Side-chain swaps in a minibinder against dephospho-CoA kinase

Our target was dephospho-CoA kinase from Coriobacteriaceae.

The target sequence: MFTVFVLGNIASGKSTACRYLESHGAMLIDLDELAKSLYVPVSDIVNALAEEFGWDILDEEGGVRRNILASRAFVSPDAVARLNSIVHPVLVEQLSLRILDPVCCTVSSPRYPFAAVEVSAPTGFEDAFGLADEIMVVSAPLAVRRERAIHRGMEPSDFDARCACQPDESSLCRLATTVIDNAAGDNTLFEQLDAWLARHGLMDATNKGATDA

The starting minibinder: MLEELRELYLNFFKARDPVVYEAAKKAFESLIEEYKDLDEEEKEEKLKEAAQQMYYAYAFLVE

The two are predicted to dock like this:
């Protein structure tokens, strides 16, 4: 399936772009939600985590007590690396299966013309970028993003901390095959997404009666 | 500098989970001691790399 990874730093408009692509036929995959879905009780990944970080990270139902897991993994860079080495390969495999599924013998599943994968934390995920046909970065200046976040009720110190953990804007844009400029925060975002959809032949199939004009 | 950067990175965890914050605080203290012989710019780079790795793990795995 044609696949776009959608990147963007906090308050860039990435989620708005993802929802727009979904409304135009994309299978939307939130990578953070996919990762959280891996913690199925009595699964191989949960057992591997419990063996690494202690069996008391599990609750009575066999689910992962995520804050306890985090407190054990975040004691050193080496411990975080062990956590990632268990989870990252499984996350990439599950993503691969979802974006390839429409090509194989999937019975009665709806077909999507393309997939949009929302990637909130691209640092450490770059090895999987080969799964995508396009890397889209939704960009906006830091001052604009800060104003948006504060207007939505975020504490300035929380915004600053999140930004410090994200790549700078120029580094993020260097990863992109397409940069969407959302500095204005207006309909120019949607105009750029429409142009992108047209360039890739991804216009909504529900307009099937449209002429070649 | 290094102290201000450490506090900035720790604020992300402090705002979210006191238990994870205390673990991350110890991790950064150990990291700074491990790399105490590096110059200031290299220490800041190591601290940033660790903070970004922890942010990645937290965003995908905990929240």
């Amino acid at each position: 399936m044609f696949t776009v990874f959608v990147l963007g730093n906090i308050a860039s408009g990435k989620s708005t772009a993802c929802r727009y692509l979904e409304s135009h036929g994309a299978m939307l995959i939130d990578l953070d939600e996919l990762a959280k879905s891996l913690y199925v009780p009595v699964s191989d990944i949960v057992n591997a985590l419990a063996e690494e970080f202690g069996w008391d990270i599990l609750d009575e139902e066999g689910g992962v007590r995520r804050n306890i897991l985090a407190s054990r993994a975040f004691v050193s860079p080496d411990a975080v690396a062990r956590l990632n080495s268990i989870v990252h390969p499984v996350l990439v495999e599950q993503l691969s299966l979802r974006i390839l599924d429409p090509v194989c013998c999937t019975v009665s599943s709806p077909r999507y013309p393309f997939a949009a994968v929302e990637v909130s934390a691209p640092t450490g995920f770059e090895d999987a970028f080969g799964l995508a046909d396009e890397i889209m970065v939704v960009s906006a200046p830091l001052a604009v993003r800060r104003e948006r976040a504060i207007h939505r009720g975020m504490e300035p110190s929380d915004f600053d901390a999140r930004c410090a953990c994200q790549p700078d804007e120029s580094s993020l844009c260097r990863l992109a095959t397409t940069v969407i400029d959302n500095a204005a925060g207006d309909n120019t975002l949607f105009e750029q997404l429409d142009a992108w959809l047209a360039r890739h032949g991804l216009m909504d199939a529900t307009n099937k009666g449209a002429t070649d004009a | 500098m290094l102290e201000e950067l450490r506090e900035l990175y720790l604020n992300f965890f402090k705002a979210r989970d006191p238990v994870v914050y205390e673990a991350a605080k110890k991790a950064f203290e150990s990291l700074i001691e491990e790399y105490k012989d590096l110059d200031e710019e290299e220490k800041e780079e190591k601290l940033k790399e660790a903070a970004q790795q922890m942010y990645y793990a937290y965003a995908f795995l905990v929240e």

Every structure and every effect on binding described here was predicted by computation, and none was measured.

The first step, Y55->D in the binder's third helix, gave a predicted loss. Both side chains rested against target C165, so that contact survived. Trading a broad aromatic ring for a small charged group probably made it less favorable.

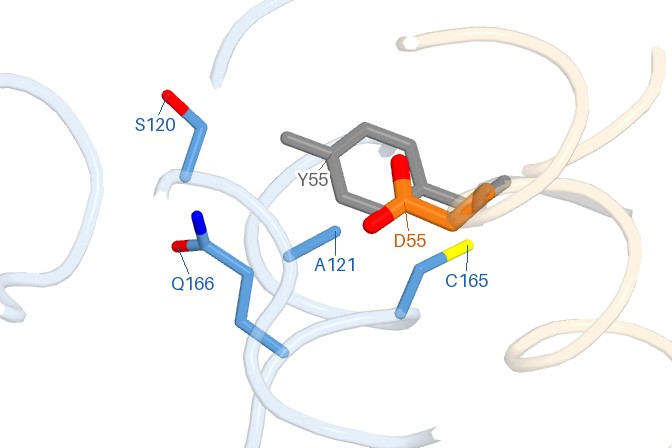
Binder Y55->D near target A121, C165 and Q166, with the old side chain in gray, the new one in orange and target residues in blue. Only one of the repeated predictions is pictured each time, with dashes for its possible hydrogen bonds; the text goes by what most predictions agree on, which may be fewer bonds.

Next came A24->D in the second helix, which underperformed the starting design in silico. Like alanine, aspartate only grazed target F74. A charge beside that ring may have been unwelcome, and neighboring binder A23 lost its contact with the ring.

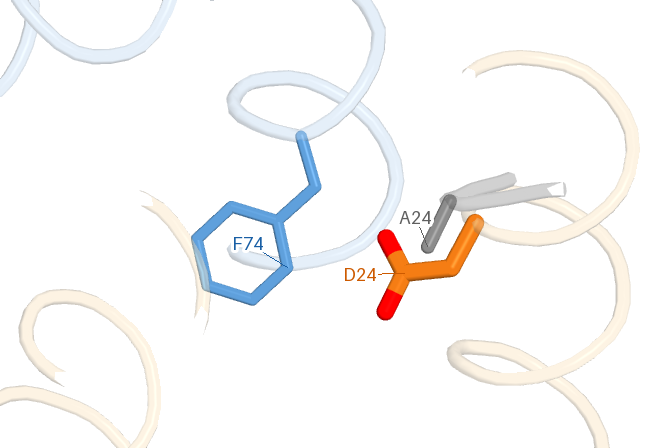
Binder A24->D beside target F74.

Further along that helix, binder L31->K produced a predicted loss. Leucine had hardly reached target P77, whereas lysine settled against it. The contacts alone did not explain this outcome.

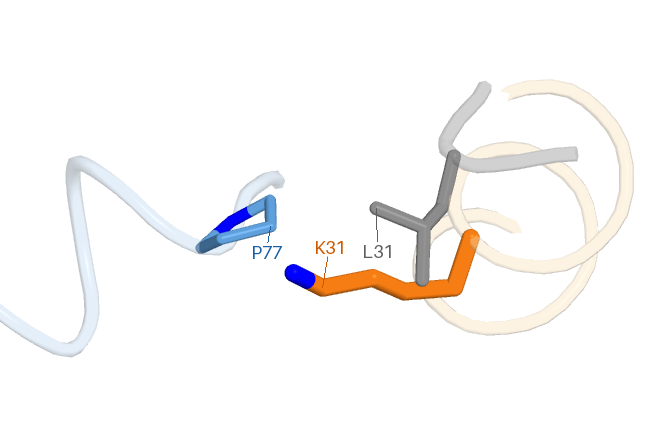
Binder L31->K beside target P77.

With F60->G in the third helix, the prediction was essentially unchanged. The ring had lain against target L31, D32, A35 and L91, while glycine made a backbone-to-backbone hydrogen bond with target K36. That bond and new packing elsewhere may have offset the missing ring. The starting design remained the incumbent, our best so far.

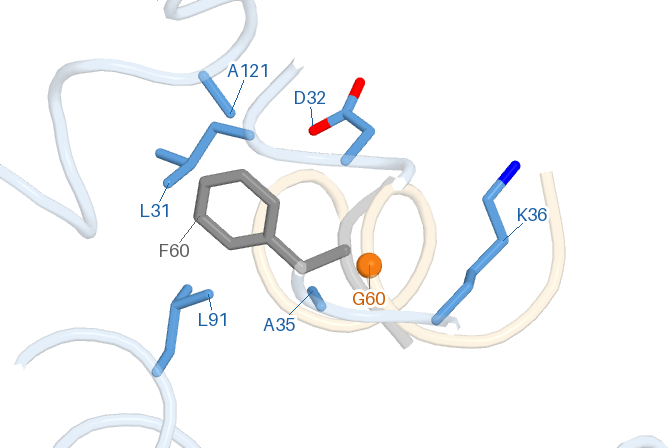
Binder F60->G among target L31, D32, A35, K36 and L91.

The swap Q53->N, in the same helix, came out about level. The shorter amide largely withdrew from target V80, while the binder's second helix picked up contacts with target S76 and P77, perhaps in compensation. Glutamine stayed.

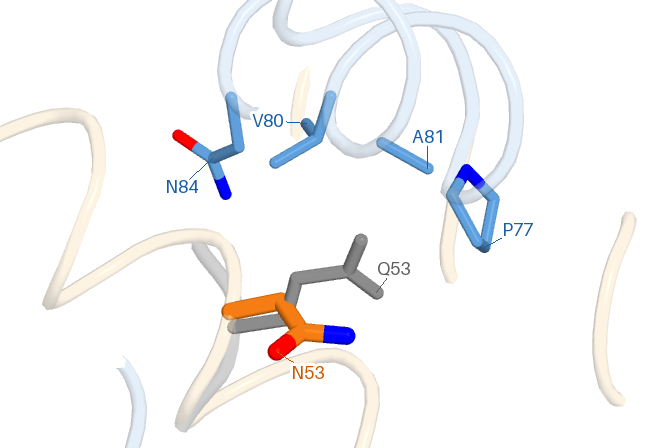
Binder Q53->N near target V80 and N84.

In the second helix, V20->H led to a predicted loss. Valine had nestled against target A70 and F74, but the histidine variant could not be placed reliably, leaving no new contacts to compare. A larger, more polar ring may have been a poor match for that nonpolar patch.

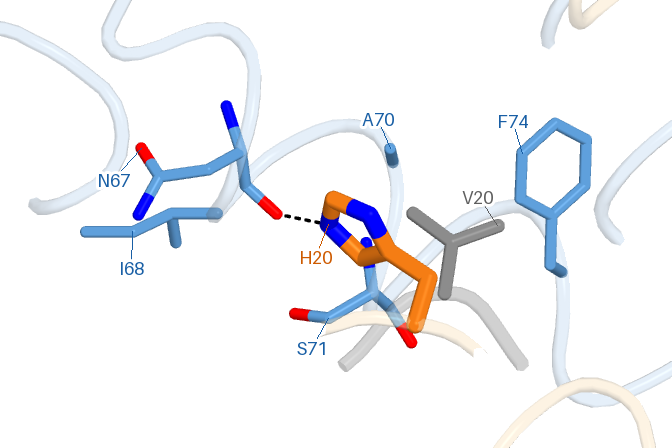
Binder V20->H near target N67, A70, S71 and F74.

At the end of the third helix, V62->L outperformed the incumbent in silico. Valine had only brushed target R66 and A70, and leucine packed against both. Its extra reach plausibly let it cover the alanine and the hydrocarbon part of the arginine. The swap was carried forward.

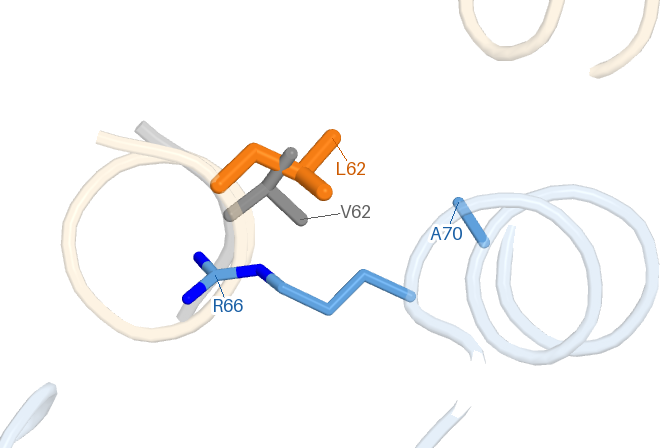
Binder V62->L beside target R66 and A70.

On that background, A51->V in the third helix brought a large predicted loss. Valine turned a marginal contact with target C165 into real packing, but binder Y9 lost target A164 and binder L61 lost target Y39. The branched side chain may have disturbed how the helices sat.

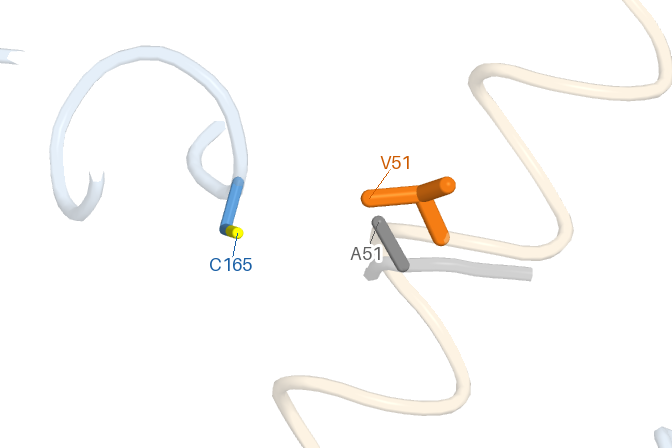
Binder A51->V beside target C165.

Back in the second helix, A27->N delivered a predicted gain. Alanine had simply leaned on target V75. Asparagine hydrogen-bonded to the backbone of target F74 and packed along V75, S76 and P77, while its own backbone bonded to that of V75. An amide apparently suited this stretch of accessible main chain, and N27 joined L62 in the incumbent.

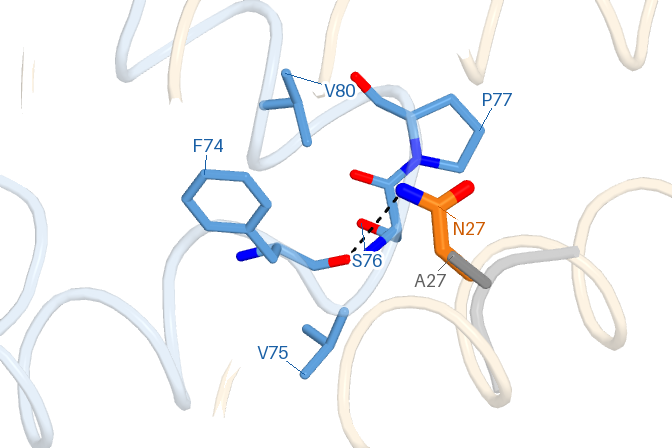
Binder A27->N along target F74, V75, S76 and P77.

In the first helix, L8->E underperformed in silico. Leucine had spanned target D160, A161 and A164, of which glutamate kept only A164. Reduced nonpolar coverage and a negative charge near target D160 were both plausible causes.

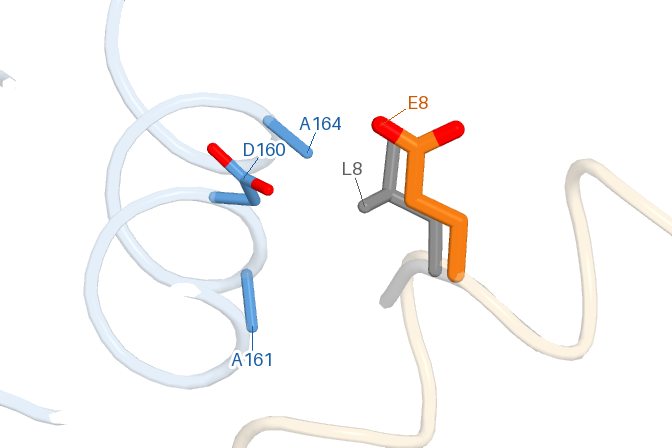
Binder L8->E near target D160, A161 and A164.

The following step, N27->V, gave a large predicted loss. Valine still packed against target F74, V75 and S76, but the hydrogen bonds to the target backbone and the contact with P77 disappeared. Since asparagine had also beaten alanine, its polar bonding probably supplied something that nonpolar packing could not.

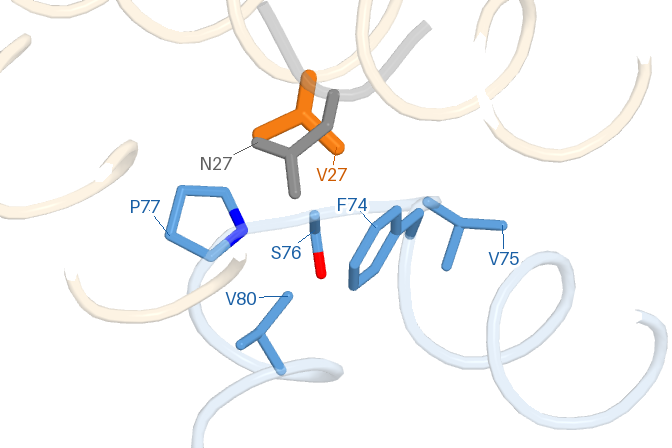
Binder N27->V along target F74, V75, S76 and P77.

With A24->P, the design underperformed the incumbent in silico. Proline pressed closer to target F74 than alanine had, but the backbone hydrogen bond between binder N27 and target V75 was lost. Proline lacks a backbone amide hydrogen and may have distorted the second helix. Taken with the aspartate result, this suggested a preference for a small, helix-friendly residue.

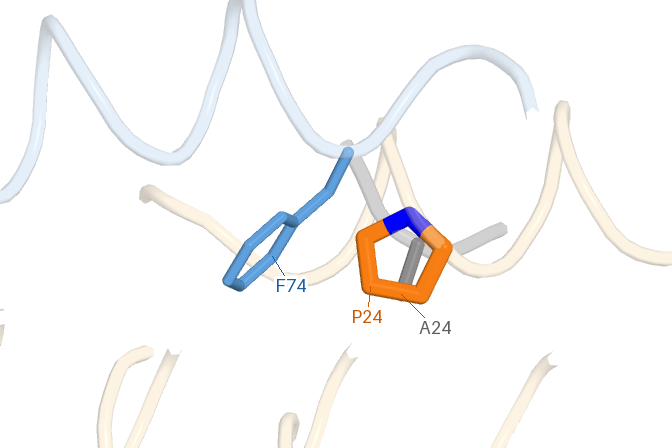
Binder A24->P beside target F74.

Then L61->F, in the third helix, made little predicted difference. Leucine had contacted target Y39, L69 and L83. Phenylalanine kept Y39, adding a backbone hydrogen bond to it, and otherwise turned to target A35, V87 and L91. One hydrophobic arrangement seemed about as good as the other, and leucine was retained.

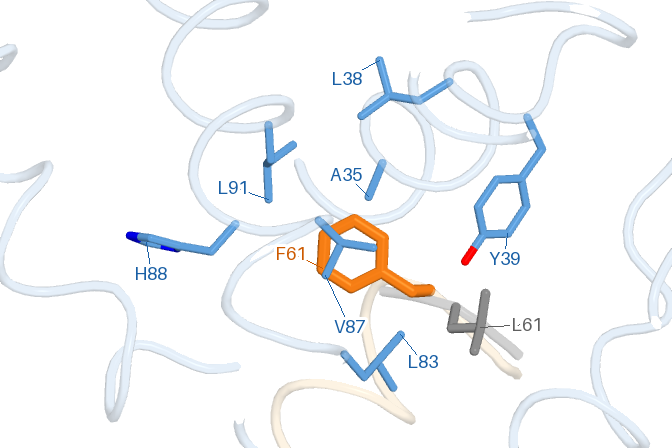
Binder L61->F among target A35, Y39, L83, V87 and L91.

For Y56->S, in the same helix, the result was a predicted gain. Tyrosine had packed against target N84, G124 and F125 and hydrogen-bonded to H88. Serine instead sat against target A121 and bonded to the backbone of A121 and T123. A short hydroxyl side chain may have let the helix fit this target loop more closely. Contacts with target N67 also appeared at binder D17 and V20, so the benefit may not have been purely local. S56 entered the incumbent.

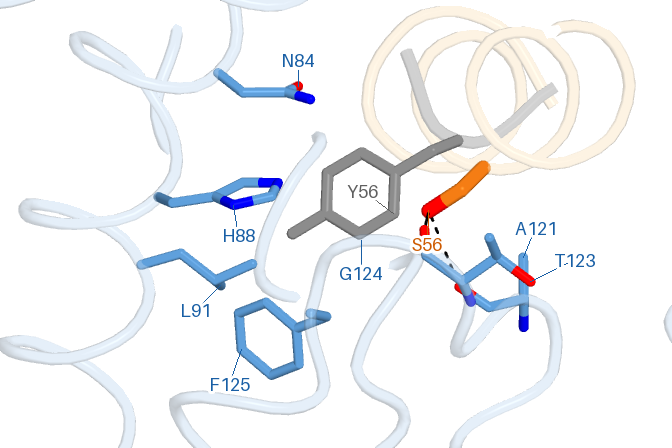
Binder Y56->S near target N84, H88, A121, T123, G124 and F125.

The second-helix swap K26->S was about neutral in silico. Both residues touched target V75, and serine added a hydrogen bond to its backbone. Binder N27 meanwhile lost its packing against target F74, possibly cancelling any benefit. Lysine stayed.

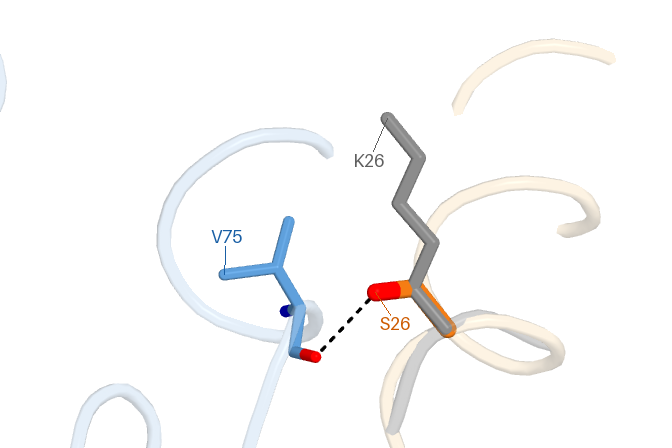
Binder K26->S beside target V75.

Near the start of that helix, V19->E left the prediction about where it was. Valine had rested on target S71, whereas glutamate only skimmed N67, I68 and S71. Binder D17 and V20 also let go of target N67, suggesting that these contacts mattered little. The swap was not kept.

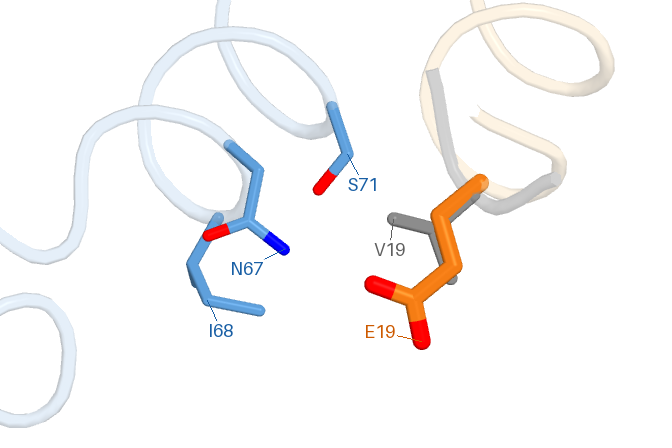
Binder V19->E near target N67, I68 and S71.

The best design overall combined V62->L, A27->N and Y56->S. It outperformed the starting minibinder in silico by a wide margin, and its interface was predicted with confidence.

The final sequence: MLEELRELYLNFFKARDPVVYEAAKKNFESLIEEYKDLDEEEKEEKLKEAAQQMYSAYAFLLE

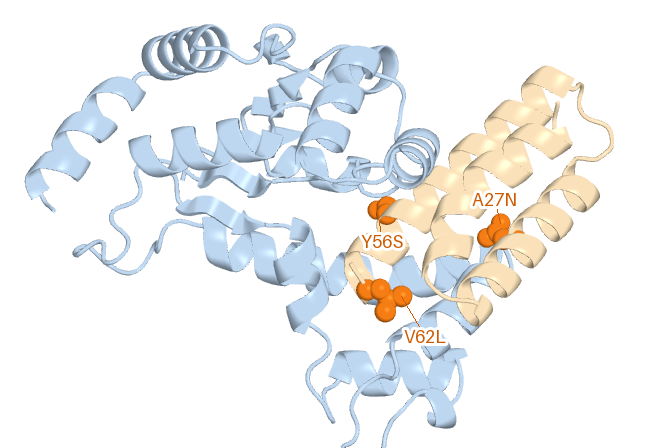
The whole final complex, with the target in pale blue, the binder in pale orange and the side chains that differ from the start as orange spheres.

So what did this target want from a binder? In the modelled complex, binder F13, V20, A23, M54, A57 and Y58 gathered around target F74, while the first helix lay along target A161, R162 and A164, with a salt bridge from binder R16 to target D158. Around that largely nonpolar base, the predictions favored compact polar side chains able to bond to the target's backbone: asparagine at binder position 27, along target F74 to P77, and serine at position 56, against target A121 and T123. At position 62 they favored the longer reach of leucine toward target R66.

The predictions also favored keeping binder L8, V20, L31 and Y55 over the charged or polar replacements tried, and keeping alanine at positions 24 and 51. The other choices to avoid were aspartate or proline at 24 and valine at 27 or 51, with those valines causing the largest predicted losses. Binder positions 19, 26, 53, 60 and 61 each tolerated the one alternative tested. Closer packing alone was a poor guide, since it accompanied predicted losses at 24, 31 and 51. The predictions favored side chains whose size and chemistry suited the surface they faced.